# Tuning a nanobody against a Thermincola monooxygenase

The target is antibiotic biosynthesis monooxygenase from Thermincola.

Target sequence: MIISIGRLVFKPGMEAKGLETVFENSALGAEQKGCLEATVLQNLDNPAEVLLISKWQDQVSYSNAITNLKRDPKARRLFLKVLPQLEKQPTYASYKILPT

Starting nanobody, numbered sequentially: QVQLQESGGGLVQPGGSLRLSCTASESTDLFLYMGWYRQISGKERELVARIDDVDGSTDYSDSVKGRFTITRDNTKNTVYLQMNSLKRGDTAVYYCNAIKLLGLFVADIWGQGTQVTVSS

All structures and binding effects described here are computed, not measured.

## 1. V106I/D108L

This pair of CDR3 swaps is predicted to diminish binding. In the starting nanobody, Val106 rests on the target's helical Phe79 and Leu83, and Asp108 also touches that leucine. The model cannot place the variant reliably, so no new contacts explain the result. The starting sequence remains the working design.

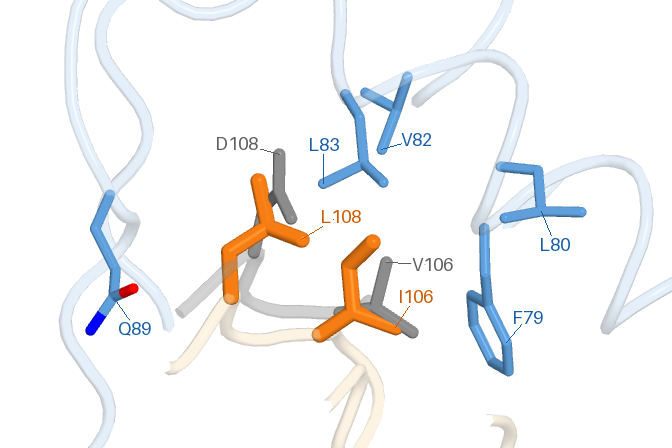
V106I/D108L near target Phe79 and Leu83, with old side chains gray, new ones orange and target residues blue. Throughout, dashed lines are the polar contacts of just the one model drawn; the description keeps to bonds found in a majority of the models.

## 2. G103Y/V106A

The variant is more likely to bind, by the model. In CDR3, Gly103 only grazes the target, whereas Tyr103 reaches target Ser4, Leu52, Tyr62 and Tyr92 and hydrogen-bonds to target Ser54. Ala106 gives up valine's packing for contact with target Leu80 and a backbone-to-backbone hydrogen bond with target Phe79. The ring may fill empty space while the smaller alanine lets the loop settle closer. Both swaps enter the working design.

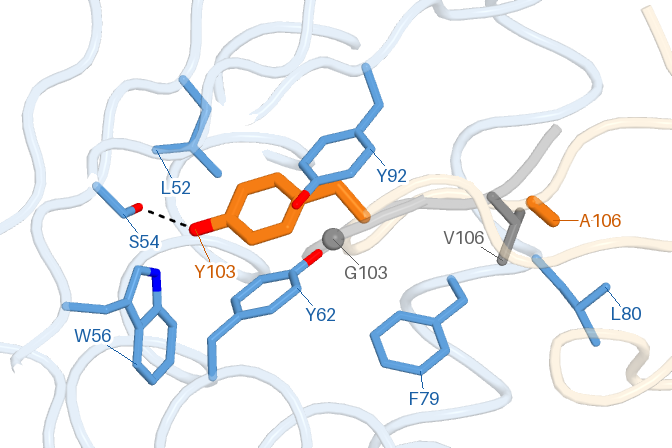
G103Y/V106A with target Ser54, Tyr62, Phe79, Leu80 and Tyr92.

## 3. D29L/L32S

These CDR1 swaps are predicted to diminish binding. Leu29 loses the backbone hydrogen bond that Asp29 makes to target Lys70. Leu32 lies against the same lysine, but Ser32 merely brushes target Arg76. The binder's Phe31 and Val54 also release the lysine, suggesting a general loosening around it. Neither swap is kept.

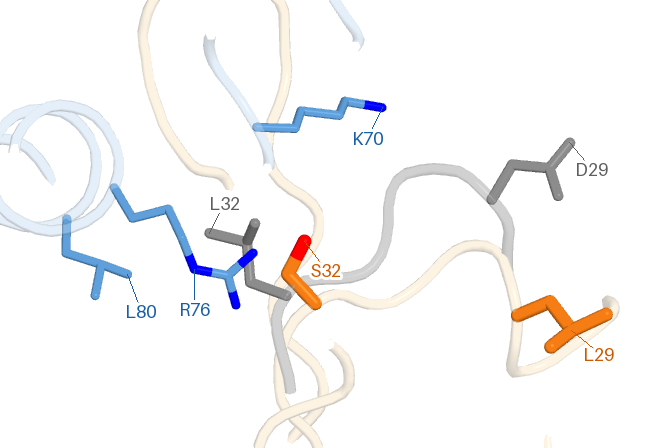
D29L/L32S with target Lys70, Arg76 and Leu80.

## 4. V54W/A106M

By the model, this variant is far less likely to bind. In the working design, Val54 of CDR2 leans on target Lys70 and Arg71, and Ala106 sits close to target Phe79 and Leu80. Both replacements are bulkier, so crowding is plausible, but the model finds no dependable binding arrangement to check. The pair is dropped.

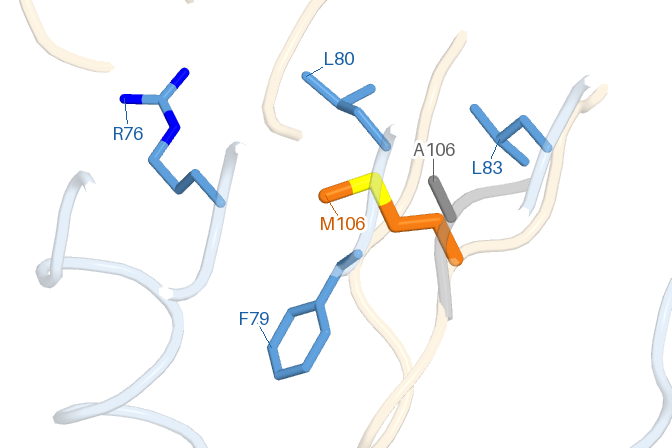
A106M with target Arg76, Phe79, Leu80 and Leu83.

## 5. D29S/Y103F

Here the swaps are predicted to diminish binding. Ser29 preserves the backbone bond to target Lys70. Phe103 touches target Ser54, Trp56 and Tyr62 but, lacking a hydroxyl, cannot hydrogen-bond to the serine. It also leaves target Ser4, Leu52 and Tyr92. The hydroxyl may help seat the ring, so the working design stands.

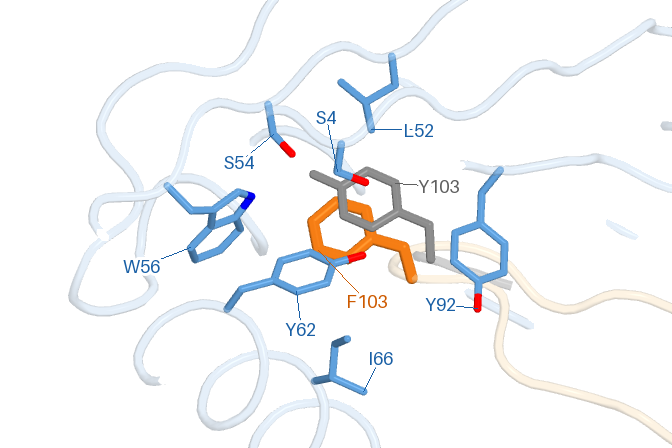
Y103F with target Ser54, Trp56, Tyr62 and Tyr92.

## 6. L30E/Y33I/A107G

This combination is less likely to bind, by the model, and is set aside. Position 30 of CDR1 hardly meets the target with either side chain. Ile33 trades tyrosine's hydrogen bond to target Arg76 for packing on target Leu80. In CDR3, Gly107 lacks the methyl group that Ala107 places against target Gln89 and Pro90. Either loss could matter, as could glycine's flexibility.

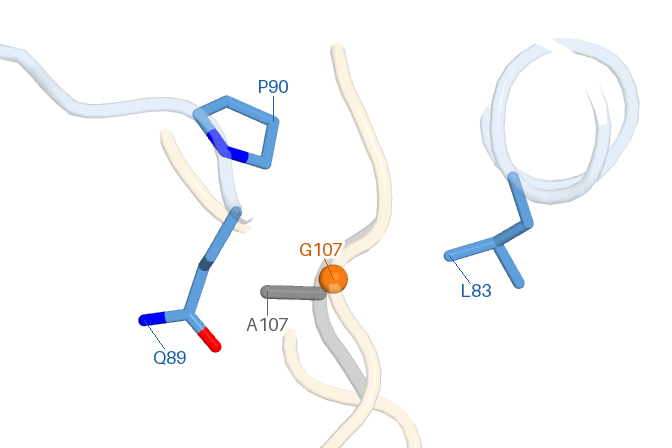
A107G with target Leu83, Gln89 and Pro90.

## 7. A106V/I109N

Together, these swaps are predicted to diminish binding. Val106 touches target Phe79, Leu80 and Leu83 but forfeits alanine's backbone bond, and the binder's Tyr103 slips off target Ser4 and Leu52. Position 109 only skims target Gln89 either way. A branched side chain at 106 may hold the loop away from the helix, so the extra packing need not pay. Ala106 and Ile109 stay.

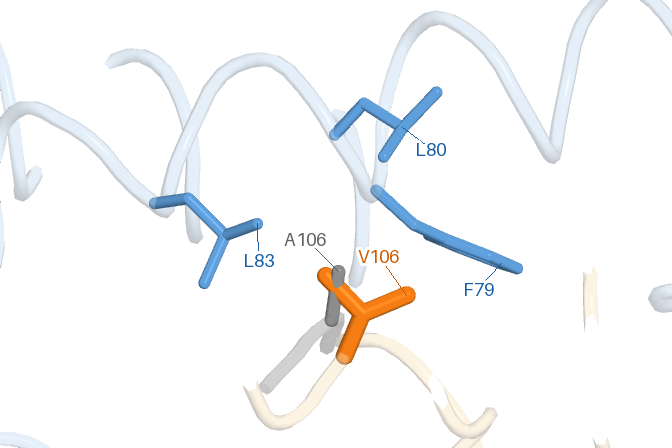
A106V with target Phe79, Leu80 and Leu83.

## 8. D52N/Y103K/I109T

The model rates this variant much less likely to bind. In CDR2, neutral Asn52 reduces aspartate's salt bridge with target Arg76 to a hydrogen bond. Lys103 retains only target Tyr92 among the ring's partners, and Thr109 has no lasting contact. Losing a charge pair and putting a charge among largely nonpolar residues could both be costly. The working design is unchanged.

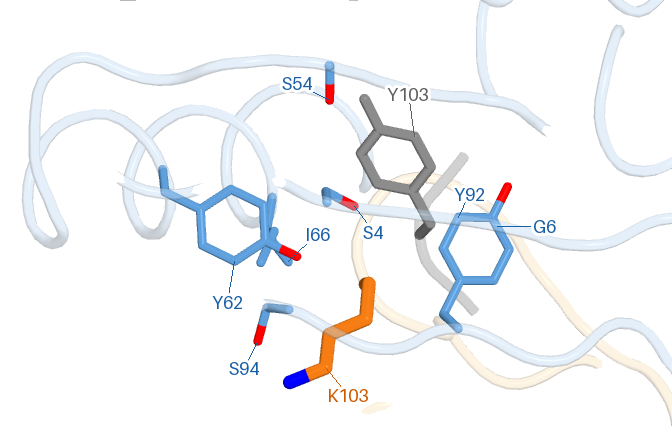
Y103K with target Ser54, Tyr62, Ile66 and Tyr92.

## 9. D52R/A107S

This pair is predicted to diminish binding sharply and is discarded. Asp52 pairs with target Arg76, while Ala107 rests on target Gln89 and Pro90. An arginine facing another arginine could repel it, but the variant's placement is too uncertain to show this.

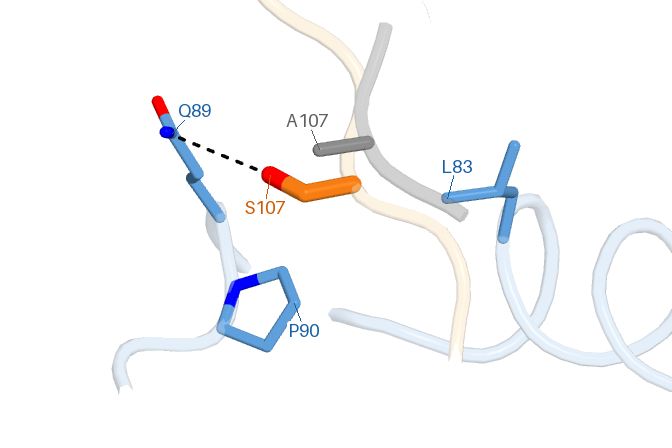
A107S with target Leu83, Gln89 and Pro90.

## 10. L102Y/A107Y

These CDR3 swaps are predicted to boost binding. Leu102 touches target Pro90, and Tyr102 adds packing and a hydrogen bond with target Gln89. Tyr107 extends alanine's reach to target Leu86 and Lys88. Broad rings with polar tips seem to suit this loop of mixed polar and nonpolar residues. The binder's Tyr103 also gains a hydrogen bond to target Trp56, although its Leu104 loses a backbone bond to target Asn25. Both tyrosines join the working design.

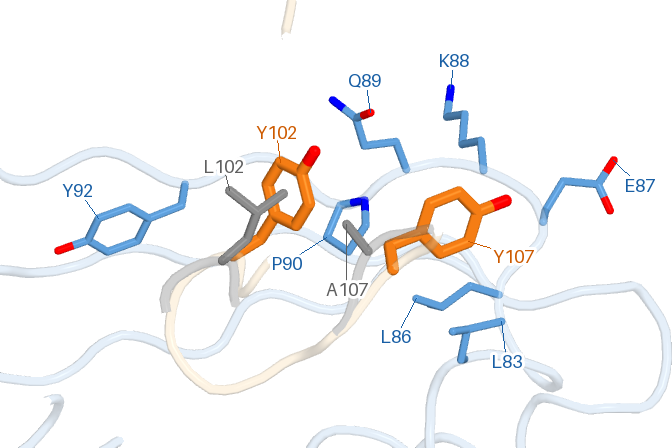
L102Y/A107Y with target Leu86, Lys88, Gln89 and Pro90.

## 11. D29S/D53N

Predicted binding is essentially unchanged. Ser29 again keeps the backbone bond to target Lys70, an interaction that needs no acidic side chain. Position 53 of CDR2 has no steady partner here as either aspartate or asparagine. Neither charge seems essential in this setting, but with no gain the swaps are left out.

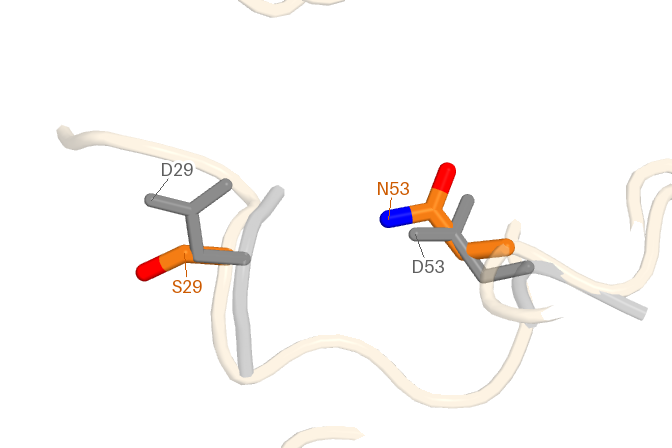
D29S/D53N, with no target residue near enough to be drawn.

## 12. D29F/L32Y/V54E

With these swaps the nanobody is more likely to bind, by the model. Phe29 keeps the backbone bond to target Lys70 and adds packing on target Thr67. Tyr32 holds leucine's contacts with target Lys70 and Leu80 while exchanging target Phe79 for Arg76. Glu54 replaces valine's packing with a salt bridge to that arginine. Rings and an acid plausibly complement these long, basic side chains, though the credit cannot be divided. All three are carried forward.

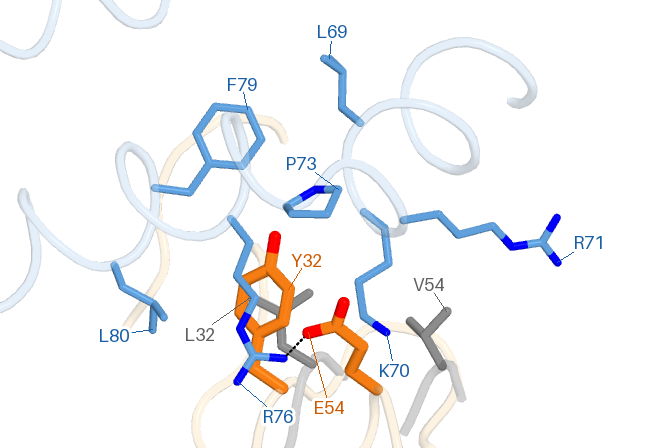
L32Y/V54E with target Lys70, Arg71, Arg76 and Leu80.

## 13. L30Y/D52H

A steep drop in binding is predicted. Tyr30 packs against target Ile66, which Leu30 only grazes. His52, however, has no stable contact in place of the salt bridge to target Arg76, and the binder's Tyr33 loses its hydrogen bond to that arginine too. These losses probably outweigh the new packing, and the working design stands.

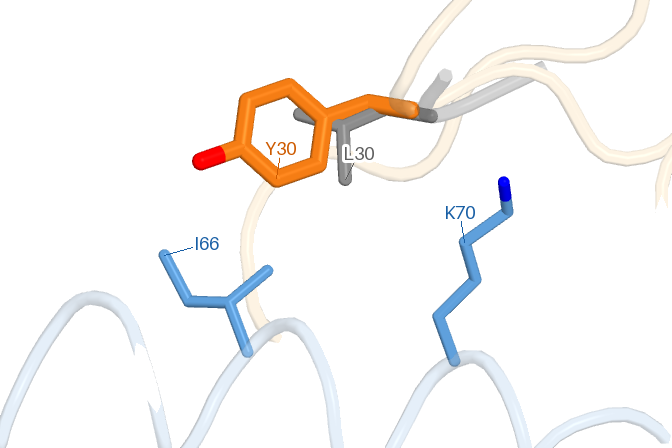
L30Y with target Ile66 and Lys70.

## 14. Y32E/Y103S

This variant is less likely to bind, by the model. Glu32 forms a salt bridge with target Lys70 but leaves target Leu80, and the binder's Phe29 and Phe31 lose their backbone bonds to the lysine. Ser103 hydrogen-bonds to target Ser4 yet cannot reach target Trp56, Tyr62 or Ile66. The new polar bonds apparently fail to make up for the rings, so both tyrosines stay.

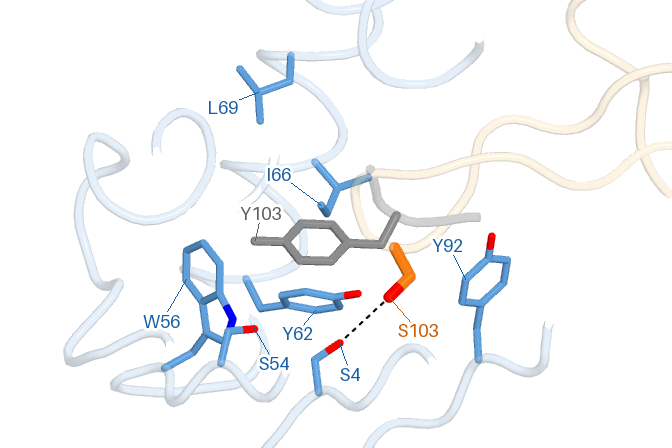
Y103S with target Ser4, Trp56, Tyr62, Ile66 and Tyr92.

## 15. Y32L/Y102L/Y107A

Restoring these starting residues is predicted to diminish binding greatly. Leu32 keeps only target Arg76, Leu102 loses target Gln89, and Ala107 keeps only target Pro90. The binder's Tyr33 and Glu54 also lose their bonds to the arginine. The tyrosines seem to matter as a group, and they are retained.

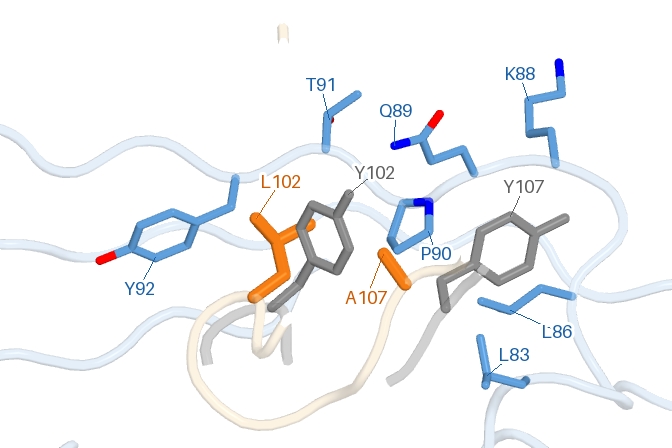
Y102L/Y107A with target Leu86, Lys88, Gln89 and Pro90.

## 16. F105Y/Y107I

By the model, binding becomes much less likely. Phe105 of CDR3 nestles among target Leu8, Val22, Asn25, Leu52, Val82 and Tyr92. Tyr105 picks up target Pro90 but leaves Val22, Asn25 and Tyr92, perhaps because its hydroxyl fits poorly in this greasy pocket. Ile107 touches only target Pro90, and the binder's Tyr102 lets go of target Gln89. Neither swap is adopted.

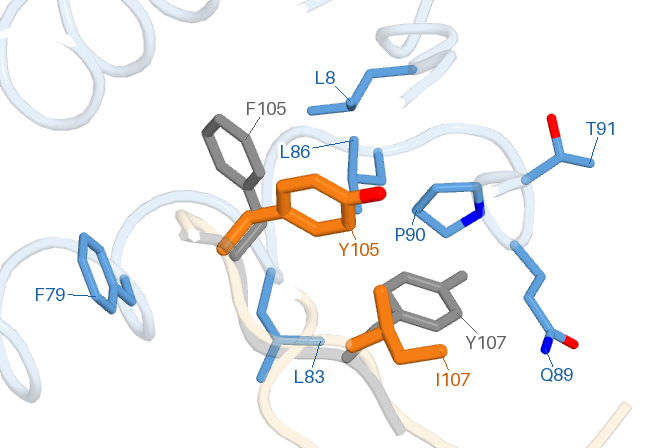
F105Y/Y107I with target Leu8, Leu86, Gln89 and Pro90.

## 17. L30Y/D52E/L104F

These swaps are predicted to diminish binding strongly. Tyr30 again meets target Ile66, and Glu52 preserves the salt bridge to target Arg76. In CDR3, Phe104 keeps a backbone bond to target Asn25 and spreads onto target Leu52, Trp56, Ile66 and Leu69. Those contacts do not explain the drop. The larger side chains may displace neighbors, since the binder's Glu54 loses its salt bridge and its Tyr103 leaves target Ile66. The variant is rejected.

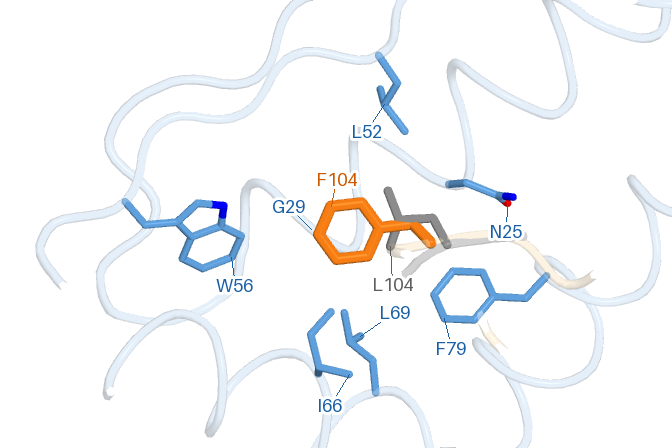
L104F with target Asn25, Leu52, Trp56, Ile66 and Leu69.

## 18. Y32L/Y102R/Y103G

The model finds this variant far less likely to bind. Leu32 gains target Phe79 and a backbone bond to target Arg76 but leaves target Leu80. Arg102 abandons target Gln89 and Pro90, and Gly103 scarcely touches the surface that tyrosine covers. Lost aromatic packing is a likely cause, and none of the swaps is kept.

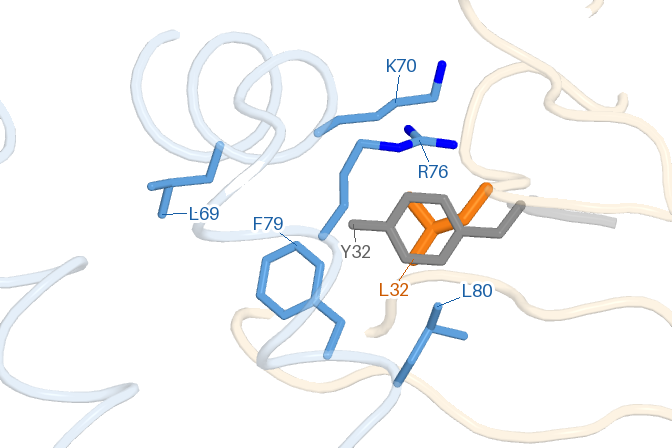
Y32L with target Lys70, Arg76, Phe79 and Leu80.

## What this target wants from a binder

The best design is variant 12, carrying D29F/L32Y/V54E/L102Y/G103Y/V106A/A107Y. It is far more likely to bind than the start, by the model, and its predicted interface is confident.

Final sequence: QVQLQESGGGLVQPGGSLRLSCTASESTFLFYYMGWYRQISGKERELVARIDDEDGSTDYSDSVKGRFTITRDNTKNTVYLQMNSLKRGDTAVYYCNAIKLYYLFAYDIWGQGTQVTVSS

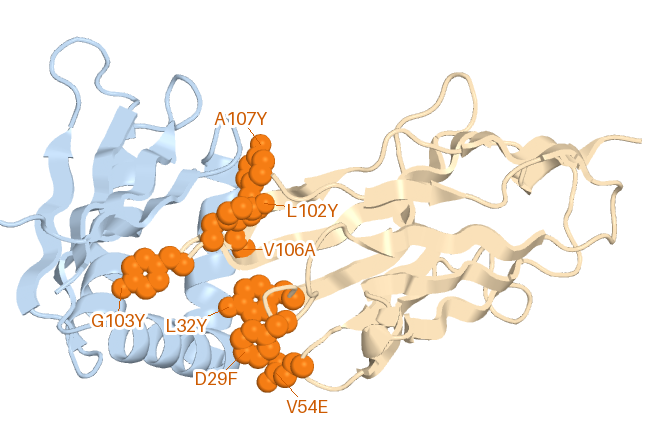
The whole final complex, with the target pale blue, the binder pale orange and the changed side chains as orange spheres.

Every variant combines swaps, so preferences at single positions are inferences. In CDR3, the predictions favor Tyr103 against target Trp56, Tyr62, Ile66 and Tyr92, with Phe105 in the hydrophobic pocket around target Leu8 and Val22. Tyr102 and Tyr107 cover the target loop around Gln89 and Pro90. Leu104 and a small Ala106 leave room for backbone bonds to target Asn25 and Phe79.

Around target Lys70 and Arg76, the predictions favor acids and rings. The binder's Asp52 and Glu54 pair with the arginine, Tyr33 hydrogen-bonds to it, and Asp53 pairs with the lysine, though that bridge seems dispensable. Tyr32 packs across both, while the backbones of Phe29 and Phe31 hold the lysine.

The predictions disfavor replacing the binder's Asp52, even with glutamate, stripping out its interface tyrosines, adding a hydroxyl at 105, or enlarging 104 or 106. Extra contacts at one position are no guarantee of better predicted binding, especially when neighboring residues lose theirs.